Target, a terpene synthase family protein from Streptomyces (possibly a single domain of it): MPVNDLGISSPGRIHPRVDQIGSRLEVWAVRTGLAGGAVQRARLRAAGFHRMAARMIPDAPAADVERLAQWITVLFHFDDEQDEGPMGRSETVVSDTYAALTAVIEGRPPHTRRASPPVITAVAGLWPATAFGMSQEWRHRFRDHLHRHRDAFLTQIAHRPHGTAPTAPHLTPEAASRCCSPST

Starting binder, a 63-residue minibinder: MPPLTPEEIRSALADDPMRLFRQIVQSIVFGDPDPDDEDDERPDEKLDWFRDFLRAYRRWKSA

A model of the two together, with the target as the first chain:
Amino acid sequence: MPVNDLGISSPGRIHPRVDQIGSRLEVWAVRTGLAGGAVQRARLRAAGFHRMAARMIPDAPAADVERLAQWITVLFHFDDEQDEGPMGRSETVVSDTYAALTAVIEGRPPHTRRASPPVITAVAGLWPATAFGMSQEWRHRFRDHLHRHRDAFLTQIAHRPHGTAPTAPHLTPEAASRCCSPST
Amino acid sequence: MPPLTPEEIRSALADDPMRLFRQIVQSIVFGDPDPDDEDDERPDEKLDWFRDFLRAYRRWKSA
């Protein structure tokens, strides 16, 4: 019985170009800055977001599977930032990031004081095809959900003790595959 | 008024990625549904796999 890369039992059908999609996903993650080094690239490969997308829509065109995999990567990037990144610690970084994301999804240029954070670059590339043909109500609902996600980050920061990073000893540091900081 | 526990914070943050994911799946899988709300239940199998995957990912990176 097939098991995905994280040990979850899943259906056996998979898109026939899954390996090519995975290679393209890695190139994309490097280009956007979401996978900035060899450790992050290895973590991306081990997580298997491309295989998850390929099992979810195994009969779809390869470009659609690739776009779904890219979105999964973006969404899990937020989860990583919650635990390990400045978006889990800084209200200013959260506010600036989500203002730029909001500008992208509303068709305005994001602020450009310096190079865009990787997630802004990624979403800017994904959004035109994702929003094409969708109603204004769908677009407003997406913005509202994005803003709820922003508020969740702010809530987490408000409950986090100042001067204490959310670091904890790992039970198995090798399983965490971290290059920058440990995670819980 | 009481502060949220870490478990409550994790639960809230799970719901918001699921809502964004539902809209993304609407776009990619269905292409042109009227997206006003109820259609978020049509891809239920895909949402179940995403939810299970997110939980497994969180366990994997915490180990």

The site was largely helical. It combined a nonpolar surface (M52, M56, L68, W71, I72, L75, F76, F142) with an acidic patch (D79, D80, D83) and a mixed stretch running from T130 to H159. The binder met it with two helices joined by a loop. Every structure and effect described here came from computational prediction, and none was measured. Each design made one replacement in the baseline, the best binder up to that point.

## Design 1: L13F

The predicted effect of L13F on affinity was beneficial. In the binder's first helix, leucine had lain against target Q82 and A152, whereas phenylalanine touched only A152. The second helix also gained contacts with target V3 and D79. The larger ring may have filled the space better, although its own contacts did not explain the gain. L13F became the baseline.

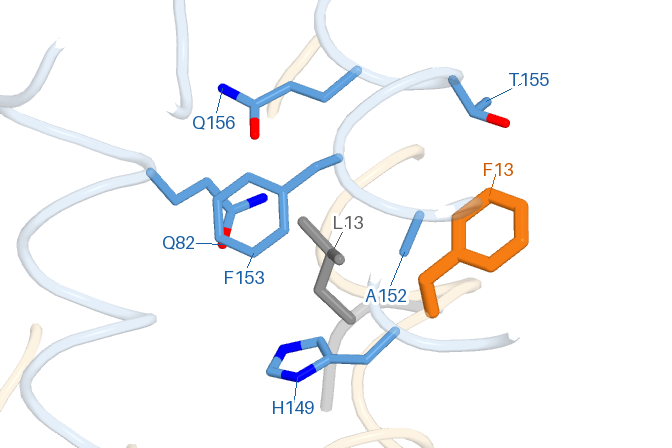
L13F near target Q82, H149, A152 and F153, with the old side chain in gray, the new one in orange and target residues in blue. Here and below, any dashes link polar atoms that lie close in one sampled model; the description keeps to bonds found in a majority of the models.

## Design 2: S27H

Under S27H, predicted affinity moved sharply downward. The serine, late in the first helix, had hydrogen-bonded to the backbone of target T130 and rested against T130 and M134. Histidine kept the bond and the M134 contact, but binder Q23 lost its hydrogen bonds to target W138 and F142. The ring was probably too bulky to leave its neighbours seated.

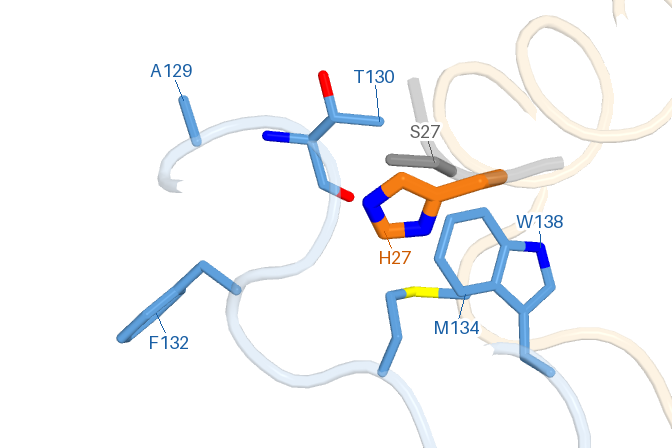
S27H beside target T130, M134 and W138.

## Design 3: D32Q

Against the target, the D32Q variant was predicted to perform far worse than the baseline. This loop aspartate had touched target M134 and W138, hydrogen-bonded to S135 and formed a salt bridge with R141. Glutamine made no lasting contact, which suggested that the short, negatively charged side chain helped to tether the loop.

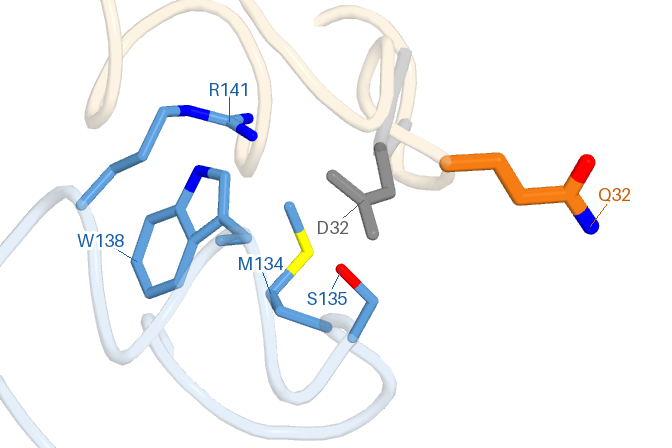
D32Q with target M134, S135, W138 and R141.

## Design 4: I28Y

The computed effect of I28Y on affinity was strongly detrimental. Tyrosine retained the isoleucine's contacts with target D64, R67 and L68 and added a hydrogen bond to R67. However, binder Q23 and Q26 each lost a hydrogen bond to target W138, and binder S27 lost its bond to T130. Accommodating the ring apparently disturbed this end of the first helix.

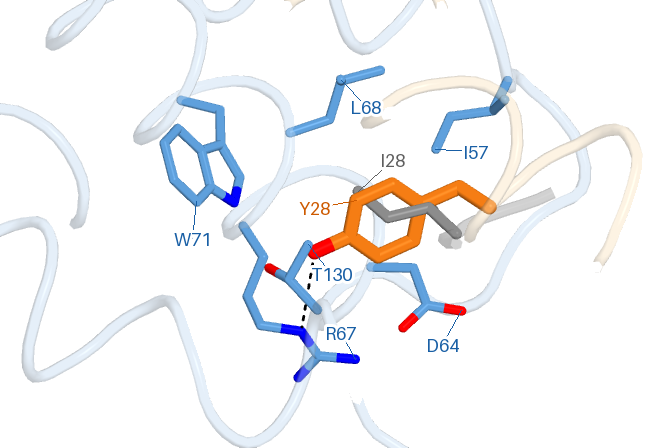
I28Y among target D64, R67, L68 and W71.

## Design 5: F21H

Under F21H, modelled affinity fell steeply. From the first helix, phenylalanine had reached target M56, L68, I72 and L75, while histidine reached only M56 and I72. Binder F50 also lost contact with target L75. A smaller, polar ring was probably a poor match for this hydrophobic pocket.

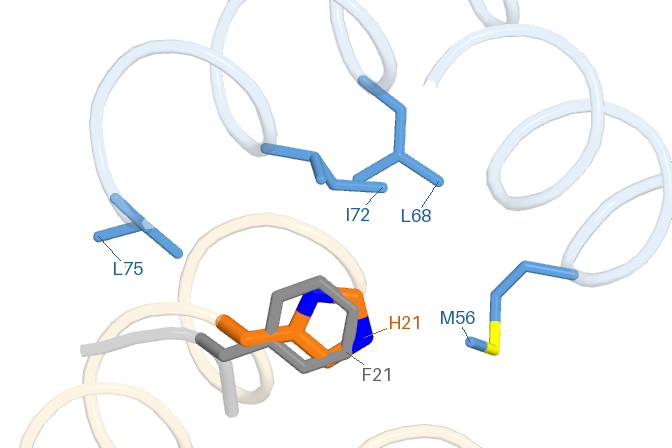
F21H with target M56, L68, I72 and L75.

## Design 6: L54Y

The L54Y variant was predicted to perform worse than the baseline. Both residues, in the second helix, lay against target F76 and D79, and tyrosine added a hydrogen bond to D79. The contacts did not account for the decline, though they showed that an extra hydrogen bond need not improve a design.

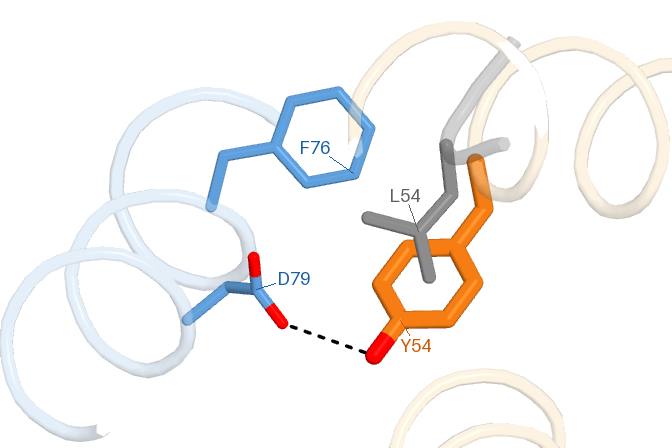
L54Y next to target F76 and D79.

## Design 7: R10E

No appreciable effect on affinity was expected from R10E. Neither arginine nor glutamate held a stable contact with the target from this first-helix position, which probably explained why the charge reversal was tolerated. The baseline kept R10.

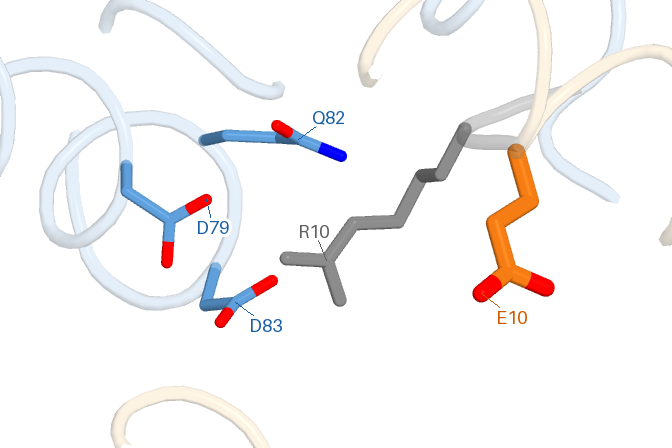
R10E and target D79, Q82 and D83.

## Design 8: K46L

Under K46L, the predicted affinity of the binder moved upward. Both side chains, early in the second helix, contacted target M56, and binder F13 gained a contact with target H149. Leucine plausibly suited the methionine better, offering a nonpolar surface with no charge to keep solvated. The replacement was carried forward, making L13F/K46L the baseline.

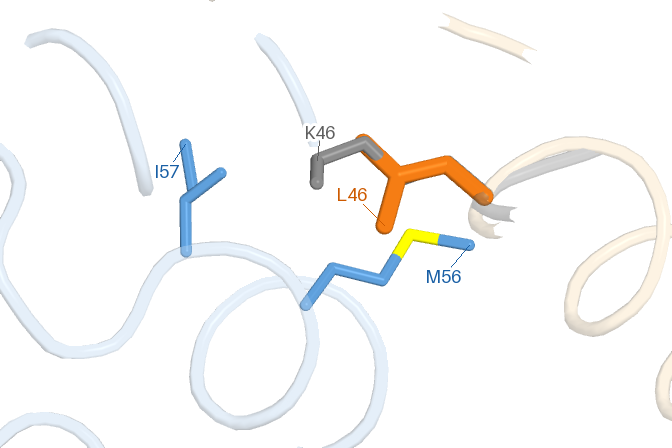
K46L beside target M56 and I57.

## Design 9: W49Q

Against the target, the W49Q variant was predicted to perform on par with the baseline. The second-helix tryptophan had covered target M52, R55 and M56, while glutamine kept only M56. The lost contacts seemed to contribute little, despite the size of the ring. W49 was retained.

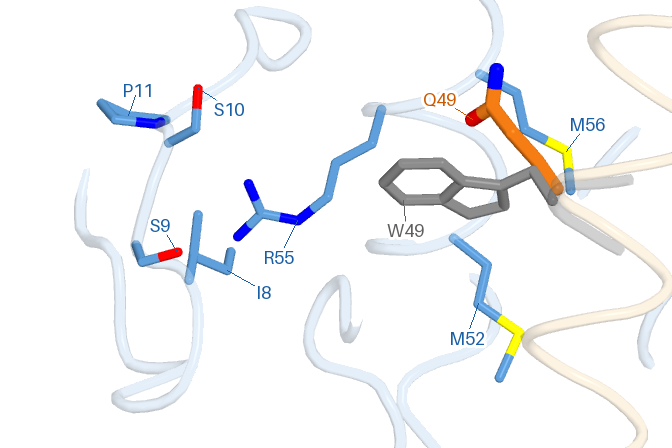
W49Q near target M52, R55 and M56.

## Design 10: L20I

The modelled effect of L20I on affinity was highly detrimental. Leucine, midway along the first helix, had nestled against target L75, F142, H145 and L146. With isoleucine the binder shifted, the side chain met target H145, R148 and H149 instead, and binder Q23 lost hydrogen bonds to F142 and H145. The residues are isomers, so shape was the likely cause: isoleucine branches closer to the backbone and may not have fitted the pocket.

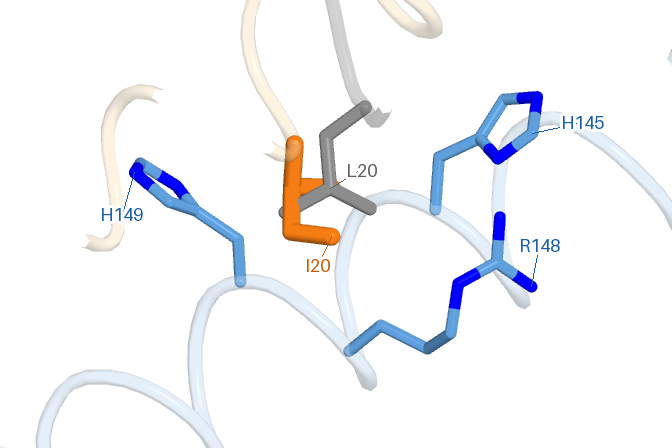
L20I with target H145, R148 and H149, the old binder being superimposed on the new pose.

## Design 11: R10K

Under R10K, predicted affinity hardly moved. Unlike arginine, lysine hydrogen-bonded to target Q82 and formed a salt bridge with D83, while binder F13 lost its contact with target H149. Together with R10E, this suggested that position 10 mattered little, perhaps because water competed for its polar contacts. The baseline was unchanged.

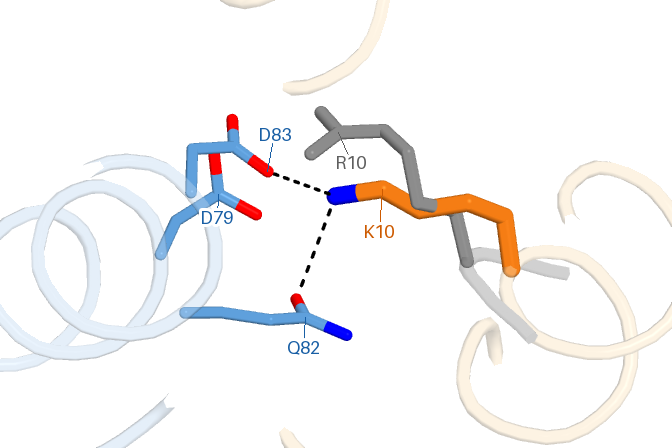
R10K facing target D79, Q82 and D83.

## Design 12: S27T

The S27T variant was predicted to perform much worse than the baseline. Threonine kept the contact with target M134 but gave up serine's hydrogen bond to the T130 backbone, bonding to W138 instead. Binder Q23 lost its backbone hydrogen bond to that tryptophan. As with histidine, the result pointed to a tight space, where even one extra methyl group was disruptive.

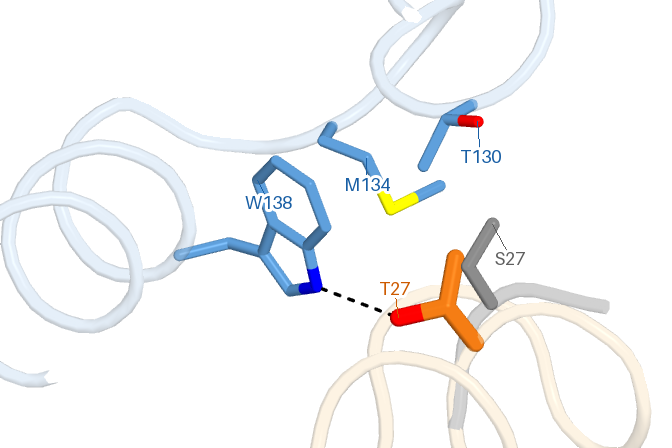
S27T with target T130, M134 and W138.

## Design 13: F53R

The predicted effect of F53R on affinity was severely detrimental. From the second helix, phenylalanine had contacted target V3, F49, M52 and F76, of which arginine retained only M52. The replacement removed aromatic packing and brought a charge to a nonpolar cluster, and both changes probably contributed.

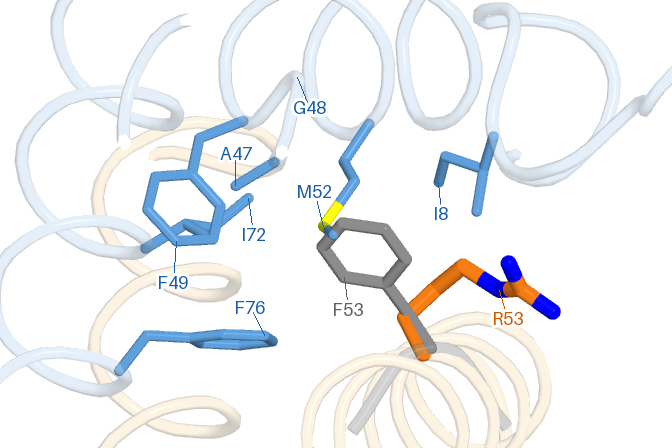
F53R near target F49, M52, I72 and F76.

## Design 14: I9L

Under I9L, computed affinity stayed about level. Isoleucine, near the start of the first helix, had rested on target Q156, whereas leucine only grazed H159. Branching seemed to matter far less at this edge of the interface than at position 20. I9 was kept.

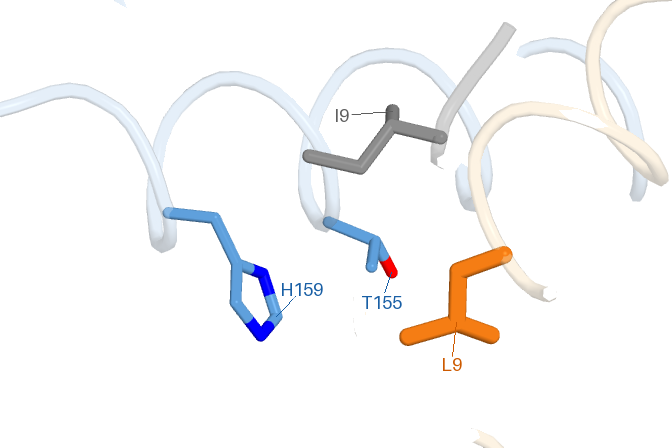
I9L near target T155 and H159, with the old binder overlaid on the new pose.

## Design 15: F13Q

Against the target, the F13Q variant was predicted to fall short of the baseline. In that baseline, phenylalanine contacted target Q82, H149, A152 and F153. Glutamine hydrogen-bonded to Q82 and Q156 but lost the other three partners, and the salt bridge between binder D16 and target R148 disappeared. Read alongside L13F, this suggested that a broad nonpolar ring was worth more here than hydrogen bonds.

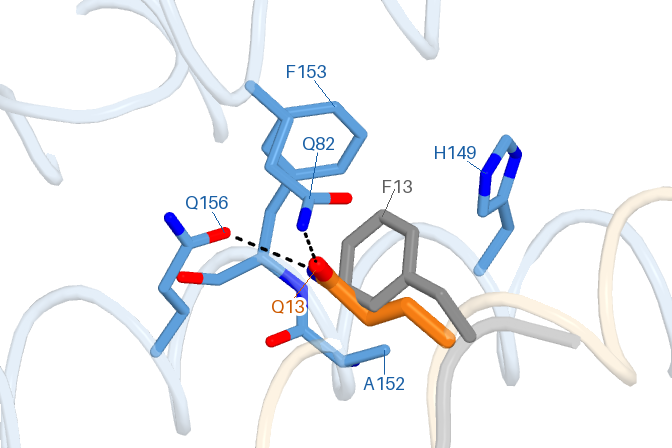
F13Q among target Q82, H149, A152, F153 and Q156.

## Design 16: R19K

Essentially no effect on affinity was expected from R19K. Both first-helix side chains lay against target H145 and R148, and both placed a positive charge near that of R148. The replacement preserved the contacts and the possible repulsion alike, leaving the value of removing the charge untested. R19 stayed in the baseline.

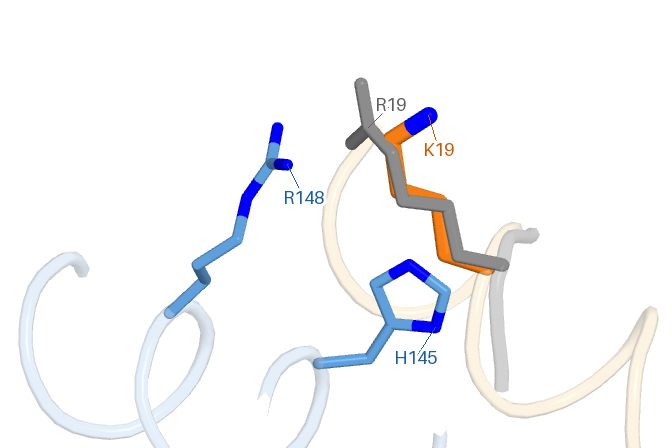
R19K alongside target H145 and R148.

## Design 17: L20M

Under L20M, predicted affinity moved downward, though less than under L20I. Methionine kept the leucine's contacts with target L75, F142, H145 and L146 and added H149, so lost contacts could not explain the decline. Its flexible chain may have entered the pocket more readily than isoleucine while fitting less snugly than leucine.

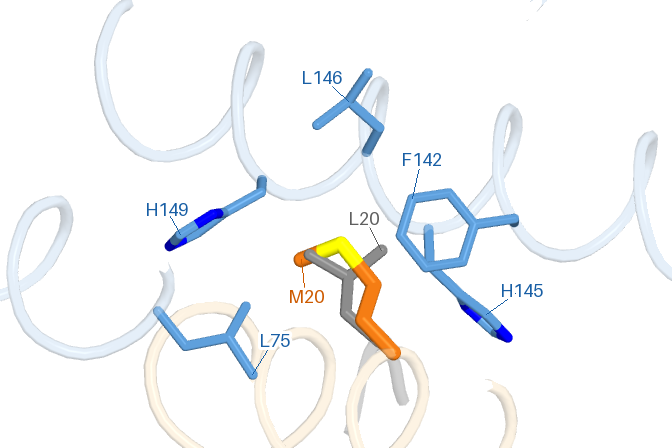
L20M with target L75, F142, H145, L146 and H149.

## Design 18: Y57M

The Y57M variant was predicted to perform far below the baseline. This second-helix tyrosine had contacted target A47, F49, F76 and D80, with a hydrogen bond to D80. Methionine reached only F76, and the binder shifted, loosening binder F13 from target A152 and F153 and binder L46 from target M56. Tyrosine appeared to anchor the pose, although the roles of its ring and hydroxyl were not separated.

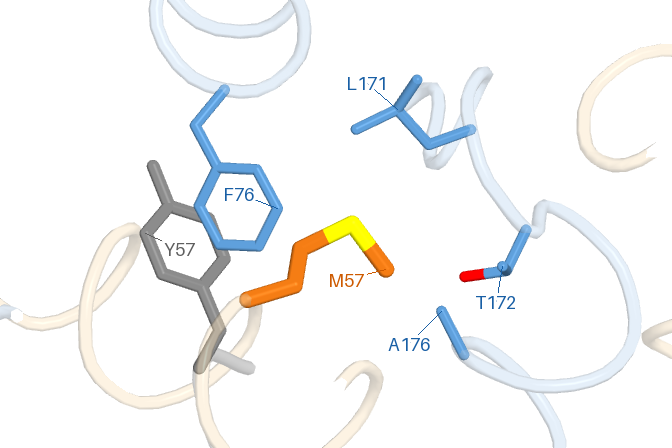
Y57M with target F76, L171, T172 and A176, the old binder being laid onto the new pose.

## The resulting binder

The best design overall was L13F/K46L, which was predicted to bind far better than the starting binder and had a confidently modelled interface.

Final sequence: MPPLTPEEIRSAFADDPMRLFRQIVQSIVFGDPDPDDEDDERPDELLDWFRDFLRAYRRWKSA

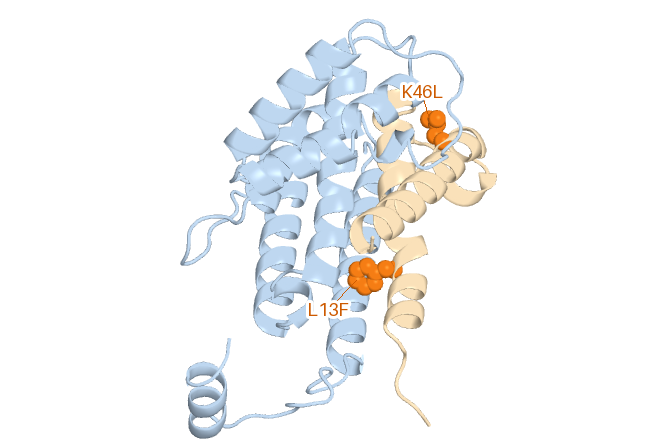
The final complex, with the target in pale blue, the binder in pale orange and the side chains that differ from the start as orange spheres.

## What the target required

The predictions favored a closely fitted hydrophobic core. On the binder, this meant leucine at 20 against target L75, F142 and L146, phenylalanine at 21 against M56, L68, I72 and L75, and phenylalanine at 53 against F49, M52 and F76. Tyrosine at binder position 57 linked that nonpolar surface to target D80. The gains came from phenylalanine at 13, near target A152 and F153, and leucine at 46, beside target M56.

Around this core, the predictions favored compact side chains on the binder: serine at 27, and isoleucine at 28 and leucine at 54 in preference to tyrosine. Aspartate was preferred to glutamine at 32, although its contacts were not seen consistently across the models. Binder positions 9, 10, 19 and 49 tolerated the replacements tried.

The changes to avoid, on this computed evidence, were polar or charged replacements for the phenylalanines, loss of the tyrosine at 57, a different shape at 20, and added bulk at 27 or 28, which accompanied the loss of hydrogen bonds between binder Q23 and target W138. None of the replacements that formed a new hydrogen bond or salt bridge of its own improved predicted affinity.